# Reshaping a nanobody against the bacterial ribonuclease P protein

The starting design is a nanobody with no settled way of sitting on its target, the protein component of bacterial ribonuclease P. All structures and outcomes here are computed, with each effect reflecting how a structure prediction rates the interface.

Target: MKNSITNKDFKKVLFSSKSLHVRDLLFYYDNQQSSSGISFIVSRKCGKAVLRNKFKRRCRSLYQKLYKNHSIKSAIIVKPLEPLDNNYSWNELSRSFELFYSKLSA

Starting nanobody: QVQLVESGGGLVQAGGSLRLSCAASGSTSSIDAMGWYRQAPGKQRELVAAITSSGLLDYADSVKGRFTLSRDNAKNTVYLQMNSLKPEDTAVYYCNVRLYGRYWGQGTQVTVSS

The predicted pose of the binder on its target:
Amino acid sequence: MKNSITNKDFKKVLFSSKSLHVRDLLFYYDNQQSSSGISFIVSRKCGKAVLRNKFKRRCRSLYQKLYKNHSIKSAIIVKPLEPLDNNYSWNELSRSFELFYSKLSA
Amino acid sequence: QVQLVESGGGLVQAGGSLRLSCAASGSTSSIDAMGWYRQAPGKQRELVAAITSSGLLDYADSVKGRFTLSRDNAKNTVYLQMNSLKPEDTAVYYCNVRLYGRYWGQGTQVTVSS
Repeated sequence: MKNSITNKDFKKVLFSSKSLHVRDLLFYYDNQQSSSGISFIVSRKCGKAVLRNKFKRRCRSLYQKLYKNHSIKSAIIVKPLEPLDNNYSWNELSRSFELFYSKLSA
Repeated sequence: QVQLVESGGGLVQAGGSLRLSCAASGSTSSIDAMGWYRQAPGKQRELVAAITSSGLLDYADSVKGRFTLSRDNAKNTVYLQMNSLKPEDTAVYYCNVRLYGRYWGQGTQVTVSS
């Protein structure tokens, strides 16, 4: 199972695709990919490695759920817009992904 | 917000060189990509060269081997070294910064005469 996109797809998503600002996340995305995946722009300024890795792990899980439930191929890049901390709940992250997906389908 | 200052355009003979510069200021810590686009009269604006904050580079096929994009991370400045210029390279060149949306410079004219 692949949860990340290639460098080619990363550049394509970042240089020529759309973006959506959903709460404290920015999503870059491209609906036209024959393959899909999730990648991240999470700098050290966002938090310690343990927090960044936890964020990425949770996002990959939510991406996998959305992929299964909606059957939409989309390569995405997720960028947190605020520092990561332990106060950012799973429920809030899940809600952000659901909102992103609903706006993407519009 | 981000402000872009472009420089380096002008008139040059075919086979010559120019170096474009684009400095970003303001809220630059969130910049995800910087680069150059160009638009010739009657044509759509097209990517010329761009670099991600992680250093991934992309070039239009028409400029590969002739143009080199580089970045000074400390100054949030990208440079486009344009060598072996052709009349077909004549266009307005726009600096572009990818942040939440896209920020564009005012454009700088590059004219390549035969």

Numbering is sequential along each chain and follows no antibody scheme. Each trial changes the best design so far, the parent sequence.

## Trial 1: D58S and Y100R

This pair is predicted to bind more tightly and becomes the parent sequence. The nanobody now settles into place. Ser58 in CDR2 lies against the target's Lys11 and Phe15. Arg100 in CDR3 hydrogen-bonds to the target's His21, rests on Leu26, and uses its backbone to bond with Ser19 and Tyr28. Either change could be responsible.

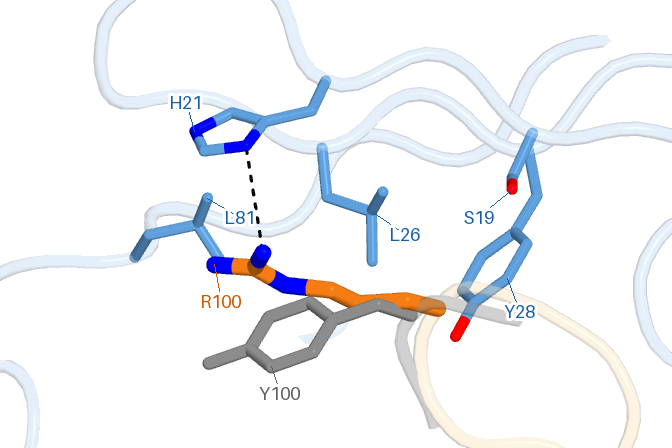
Y100R near the target's Ser19, His21, Leu26 and Tyr28, with the old side chain gray, the new one orange and target residues blue. Throughout, dashed lines are the polar contacts of just the one model drawn; the text goes by what most predictions agree on, which may be fewer bonds.

## Trial 2: D32A and R98Y

The variant is predicted to bind much more weakly and is dropped. In the parent sequence, CDR1's Asp32 forms a salt bridge with the target's Lys79 and a hydrogen bond to Tyr28, while CDR3's Arg98 bonds to the backbone of target Ser17 and Lys18. Alanine cannot replace that carboxylate, and tyrosine may fit poorly. No reliable placement remains.

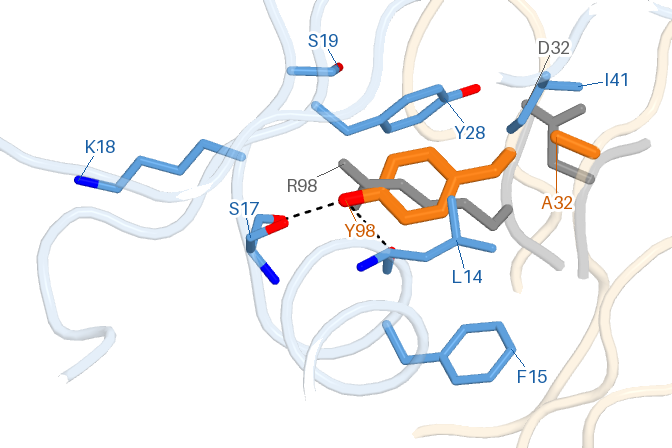
R98Y and D32A beside the target's Leu14, Ser17, Lys18 and Tyr28.

## Trial 3: R98Y and R100L

These changes are predicted to weaken binding, so the parent sequence stays. Both CDR3 arginines go, including the one bonded to the target's His21, and the placement becomes uncertain. Tyr98 is common to this setback and the previous one, which makes it a suspect without isolating it.

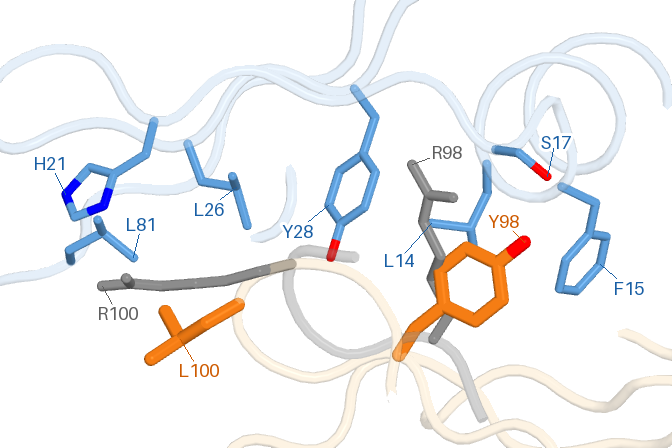
R98Y and R100L with the target's Ser17, His21, Leu26 and Tyr28.

## Trial 4: R98L and G101R

Tighter binding is predicted, and both changes are carried forward. Leu98 gives up arginine's hydrogen bonds and nestles against the target's Leu14 and Tyr28, a plausible home for an aliphatic side chain. Arg101 only grazes target Ser19, where glycine made no lasting contact. Nearby, the binder's Arg102 gains bonds to the backbone of target Leu14 and Ser17, although the binder's Asp32 and Ala33 leave Leu14.

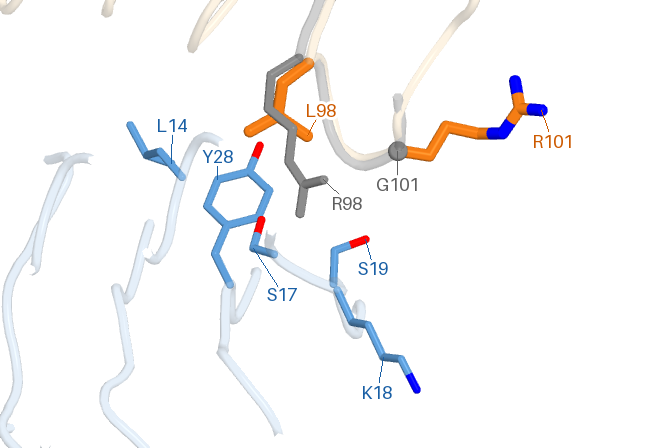
R98L and G101R among the target's Leu14, Ser17, Ser19 and Tyr28.

## Trial 5: A50I and R101T

Predicted binding falls sharply, and neither change is kept. Ala50 in CDR2 sits against the target's Phe15, whereas Arg101 hardly engages the target. The model can no longer place the nanobody, perhaps because isoleucine crowds the phenylalanine ring, though Thr101 may contribute.

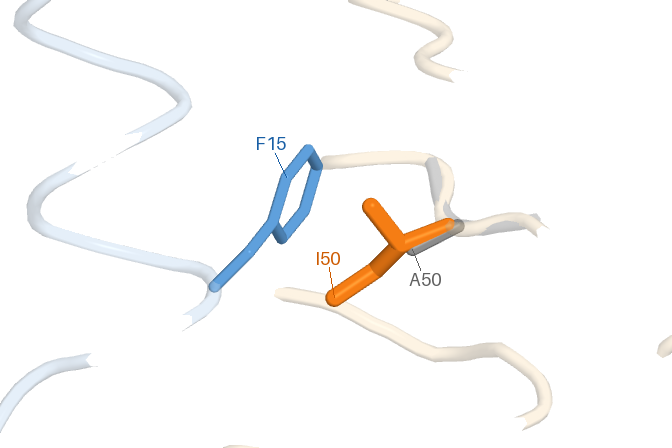
A50I laid onto the parent sequence's pose, next to the target's Phe15.

## Trial 6: T52S

This single change is predicted to bind more tightly and joins the parent sequence. Thr52 in CDR2 touches the target's Leu14 and Phe15; serine keeps only Phe15. The binder's Ala33 regains Leu14, while its Leu47 and Leu56 lose contact with target Phe15 and Asn7, respectively. Removing a methyl group may let the loops sit more comfortably against this helix.

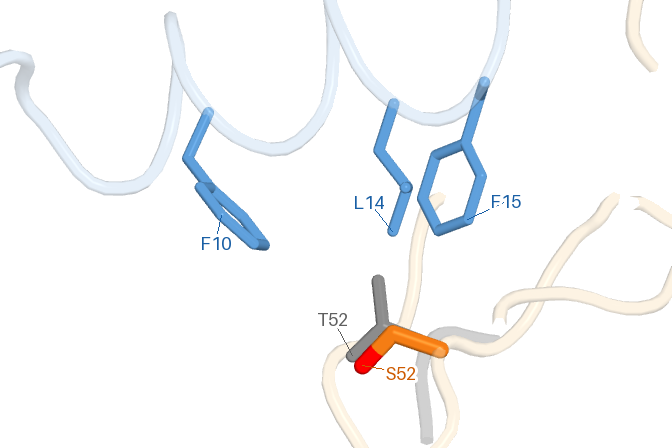
T52S beside the target's Phe10, Leu14 and Phe15.

## Trial 7: A50T and S52A

The result is predicted to bind far more weakly and is set aside. Both original residues touch the target's Phe15, and with them replaced the complex is poorly defined. Position 50 again receives a branched side chain, suggesting limited room, but losing the Ser52 hydroxyl could also matter.

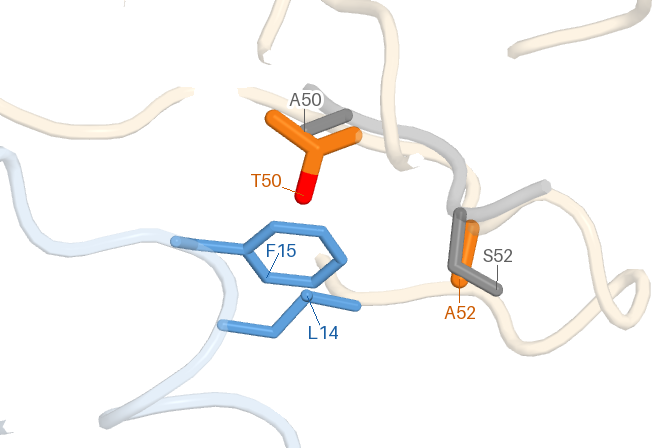
S52A and A50T near the target's Leu14 and Phe15.

## Trial 8: S30T and L99F

Weaker binding is predicted here, leaving the parent sequence unchanged. Ser30 in CDR1 hydrogen-bonds through its backbone to the target's Lys79, which Thr30 merely brushes. Phe99 in CDR3 skims target Tyr28 just as leucine does, so the ring seems to offer nothing in return for the lost bond.

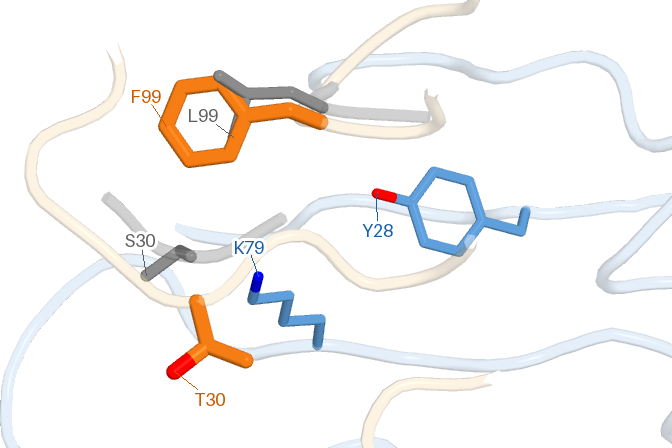
S30T and L99F with the target's Tyr28 and Lys79.

## Trial 9: R102Y

On its own, this change is predicted to bind much more weakly, and it is rejected. Arg102 in CDR3 hydrogen-bonds to the backbone of the target's Leu14, Phe15 and Ser17, where a helix runs into a loop. A rigid phenol probably cannot reproduce that arrangement, and the nanobody loses its defined position.

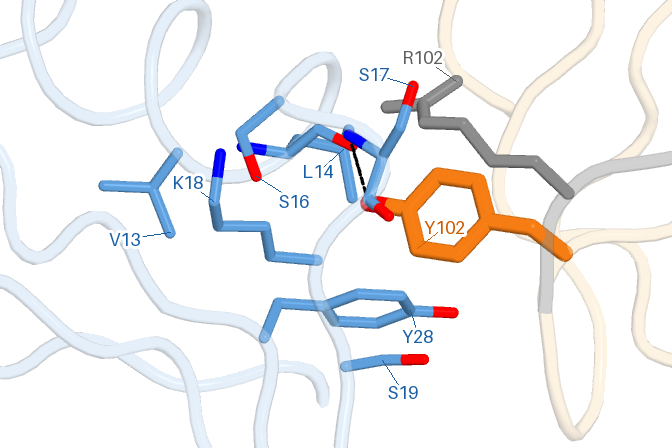
R102Y by the target's Leu14, Ser16, Ser17 and Ser19.

## Trial 10: L57I and L99R

Together these are predicted to bind more tightly, giving a new parent sequence. Ile57 in CDR2 preserves leucine's backbone hydrogen bond to the target's Lys11, and Arg99 is as marginal against target Tyr28 as leucine is. The contacts do not explain the gain.

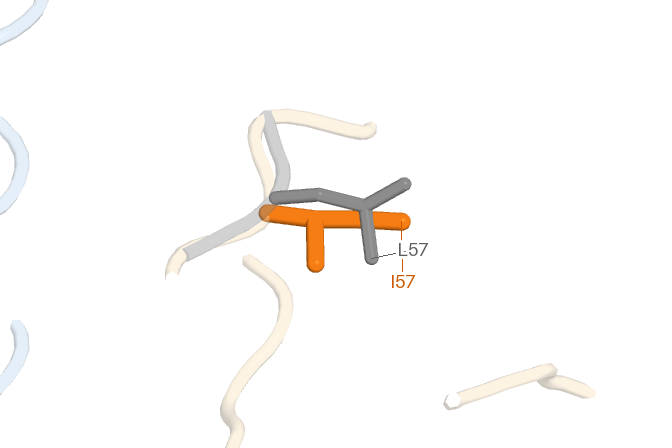
L57I, with no target residue close enough to be drawn.

## Trial 11: I51V and R101I

The variant is predicted to bind about as tightly as the parent sequence, which is retained. Position 51 in CDR2 only grazes the target's Phe15 before and after, and position 101 likewise skims target Ser19. Both appear peripheral.

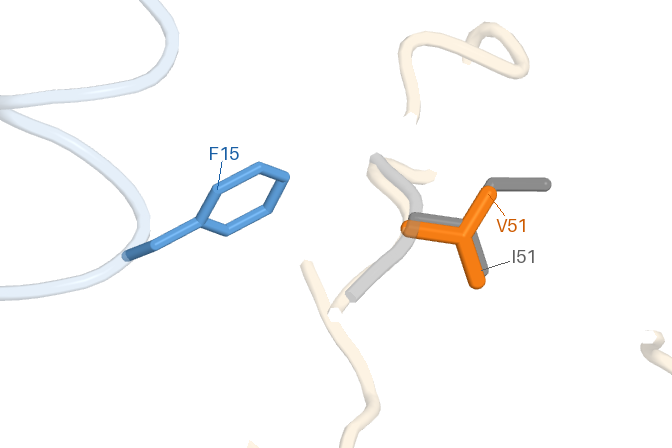
I51V near the target's Phe15.

## Trial 12: S30R and R102L

A large loss of binding is predicted, and the pair is discarded. Leucine's side chain cannot supply Arg102's hydrogen bonds around the target's Ser17. Arg30 also brings positive charge to where serine's backbone meets target Lys79. Either could explain why no convincing complex emerges.

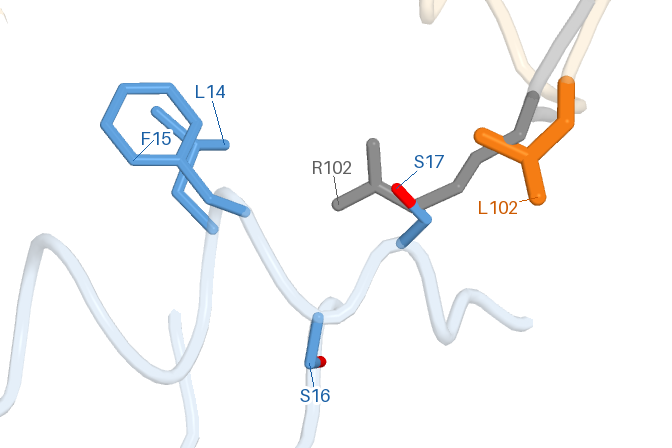
R102L with the target's Leu14, Phe15, Ser16 and Ser17.

## Trial 13: R100E and R102T

This combination is predicted to bind more tightly and takes over as the parent sequence. Glu100 loses arginine's backbone bonds to the target's Ser19 and Tyr28 and only brushes His21, Leu26 and Leu81. Thr102 gives up the bonds to target Leu14 and Phe15, keeps one to the Ser17 backbone and adds one to Ser19. The binder's Tyr37 and Asn96 now hydrogen-bond to Ser17, and its Leu98 leans against it.

A small polar residue at 102 may let these neighbours close in, as tyrosine or leucine might not. Less positive charge could also suit this lysine-rich target, so the credit cannot be divided.

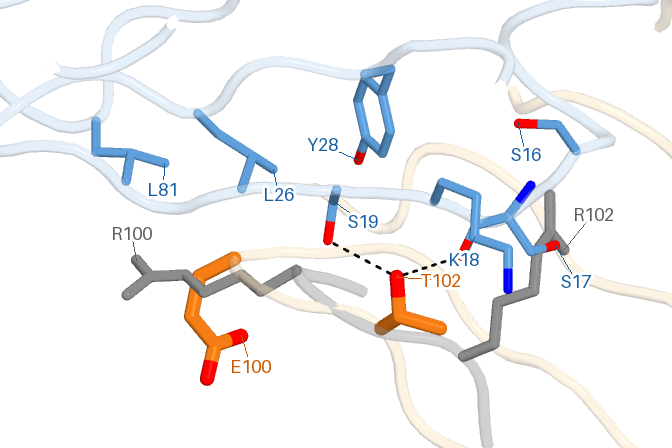
R102T and R100E near the target's Ser17, Ser19, Leu26 and Leu81.

## Trial 14: L56F and S58E

These CDR2 changes are predicted to bind more weakly and are not adopted. Leu56 touches the target's Phe10 and Lys11, but phenylalanine keeps only Lys11. Glu58 stays against target Phe15 and gains a salt bridge to Lys11, while the binder's Ile57 loses its backbone bond to that lysine. The new charge pair apparently does not repay the losses.

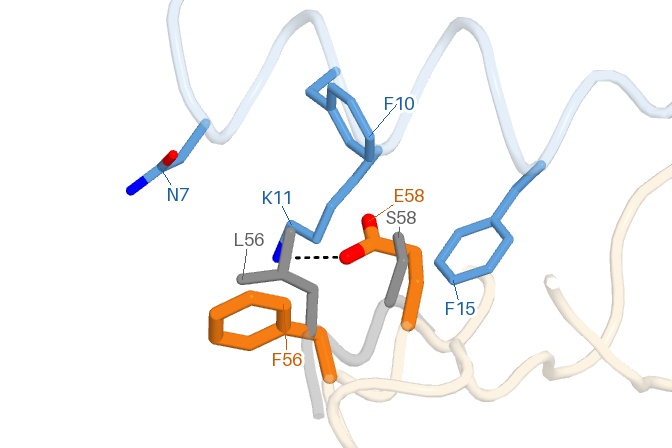
L56F and S58E along the target's Asn7, Phe10, Lys11 and Phe15.

## Trial 15: L98F and R101K

Binding is predicted to be far weaker, so the parent sequence stands. Leu98 fits among the target's Leu14, Ser17 and Tyr28, while Arg101 is at the fringe. The placement dissolves, as it does with Tyr98. Since position 101 tolerates isoleucine in trial 11, the ring at 98 is the likelier cause.

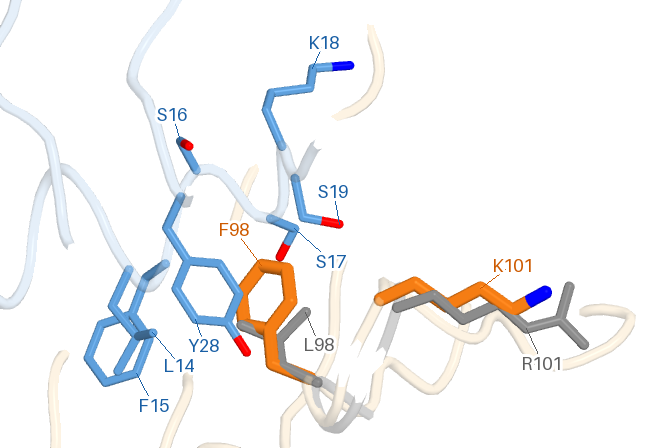
L98F and R101K laid onto the parent sequence's pose, by the target's Leu14, Ser17, Ser19 and Tyr28.

## Trial 16: D32E and S52D

The pair is predicted to bind much more weakly and is left behind. Asp32 fits against the target's Tyr28, Ile41 and Lys79, and glutamate may be too long to preserve its polar bonds. Asp52 puts a charge where serine meets target Phe15. With no dependable structure, the two effects cannot be separated.

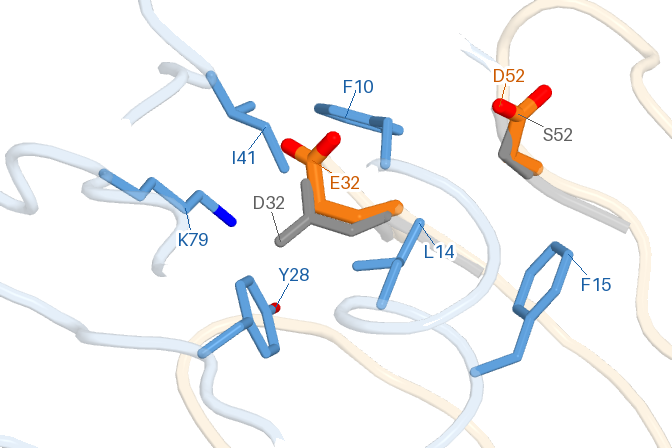
D32E and S52D laid onto the parent sequence's pose, near the target's Phe15, Tyr28, Ile41 and Lys79.

## Trial 17: S58D

Restoring the original aspartate is predicted to weaken binding greatly, so serine stays. Asp58 keeps contact with the target's Phe15 and forms a salt bridge with Lys11. However, the binder's Tyr37 and Asn96 lose their bonds to target Ser17, and its Ala33 leaves Leu14. An acid here may pull the interface out of register, consistent with trials 1 and 14.

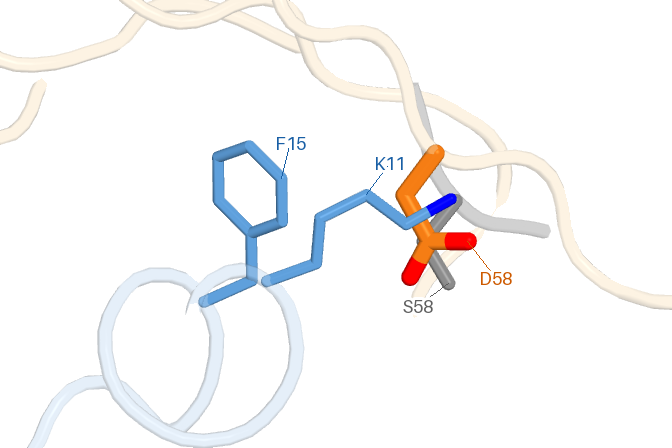
S58D beside the target's Lys11 and Phe15.

## Trial 18: N96G and R99P

Much weaker binding is predicted for these CDR3 changes, and they are not kept. Gly96 loses asparagine's hydrogen bond to the target's Ser17, and the binder's Tyr37 and Leu98 also let go of that serine. Pro99 rests against target Leu26 and Tyr28 but lacks the backbone bond to Lys79 that Arg99 makes in this parent sequence. The added nonpolar contact seems a poor exchange.

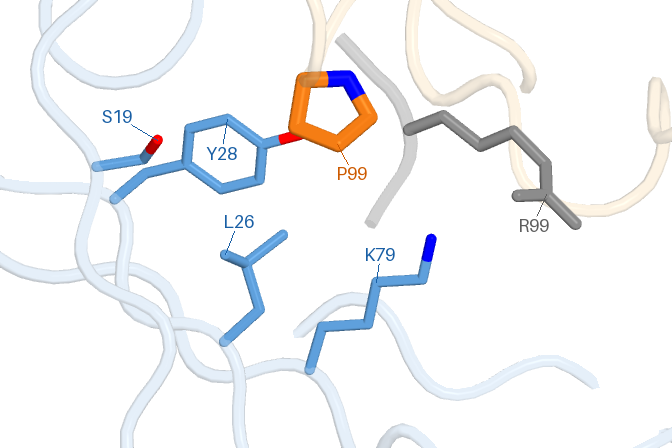
R99P among the target's Ser19, Leu26, Tyr28 and Lys79.

## The final design and what this target wants

The best design comes from trial 13 and carries T52S, L57I, D58S, R98L, L99R, Y100E, G101R and R102T. It has a confidently modelled interface and is predicted to bind far more tightly than the start.

Final nanobody: QVQLVESGGGLVQAGGSLRLSCAASGSTSSIDAMGWYRQAPGKQRELVAAISSSGLISYADSVKGRFTLSRDNAKNTVYLQMNSLKPEDTAVYYCNVLRERTYWGQGTQVTVSS

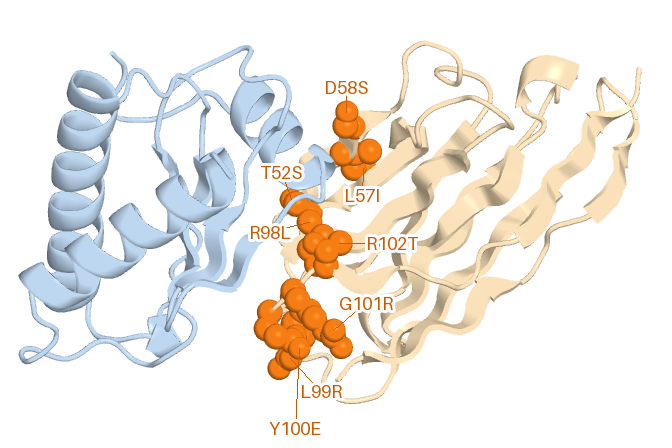
The final complex, with the target pale blue, the binder pale orange and side chains that differ from the start as orange spheres.

Around the target's Phe15, the predictions favor small, uncharged binder residues: Ala33, Ala50, Ser52 and Ser58. Leu56 covers target Phe10 and Lys11, and the backbone of binder residue 57 bonds to that lysine.

On the target's strands, they favor keeping the binder's Asp32 against Tyr28 and Lys79, with the backbones of Ser30 and Arg99 also holding Lys79. Leucine suits binder position 98, between target Leu14 and Tyr28. The target's Ser17 calls for polar partners, supplied by Thr102, Asn96 and framework Tyr37, with framework Trp104 alongside.

The predictions argue most clearly against aspartate at 58, despite its salt bridge, and tyrosine at 102. Rings at 98, larger residues at 50, replacements for Asp32, leucine at 102 and the Gly96–Pro99 pair also look unfavorable, though that evidence comes from paired changes.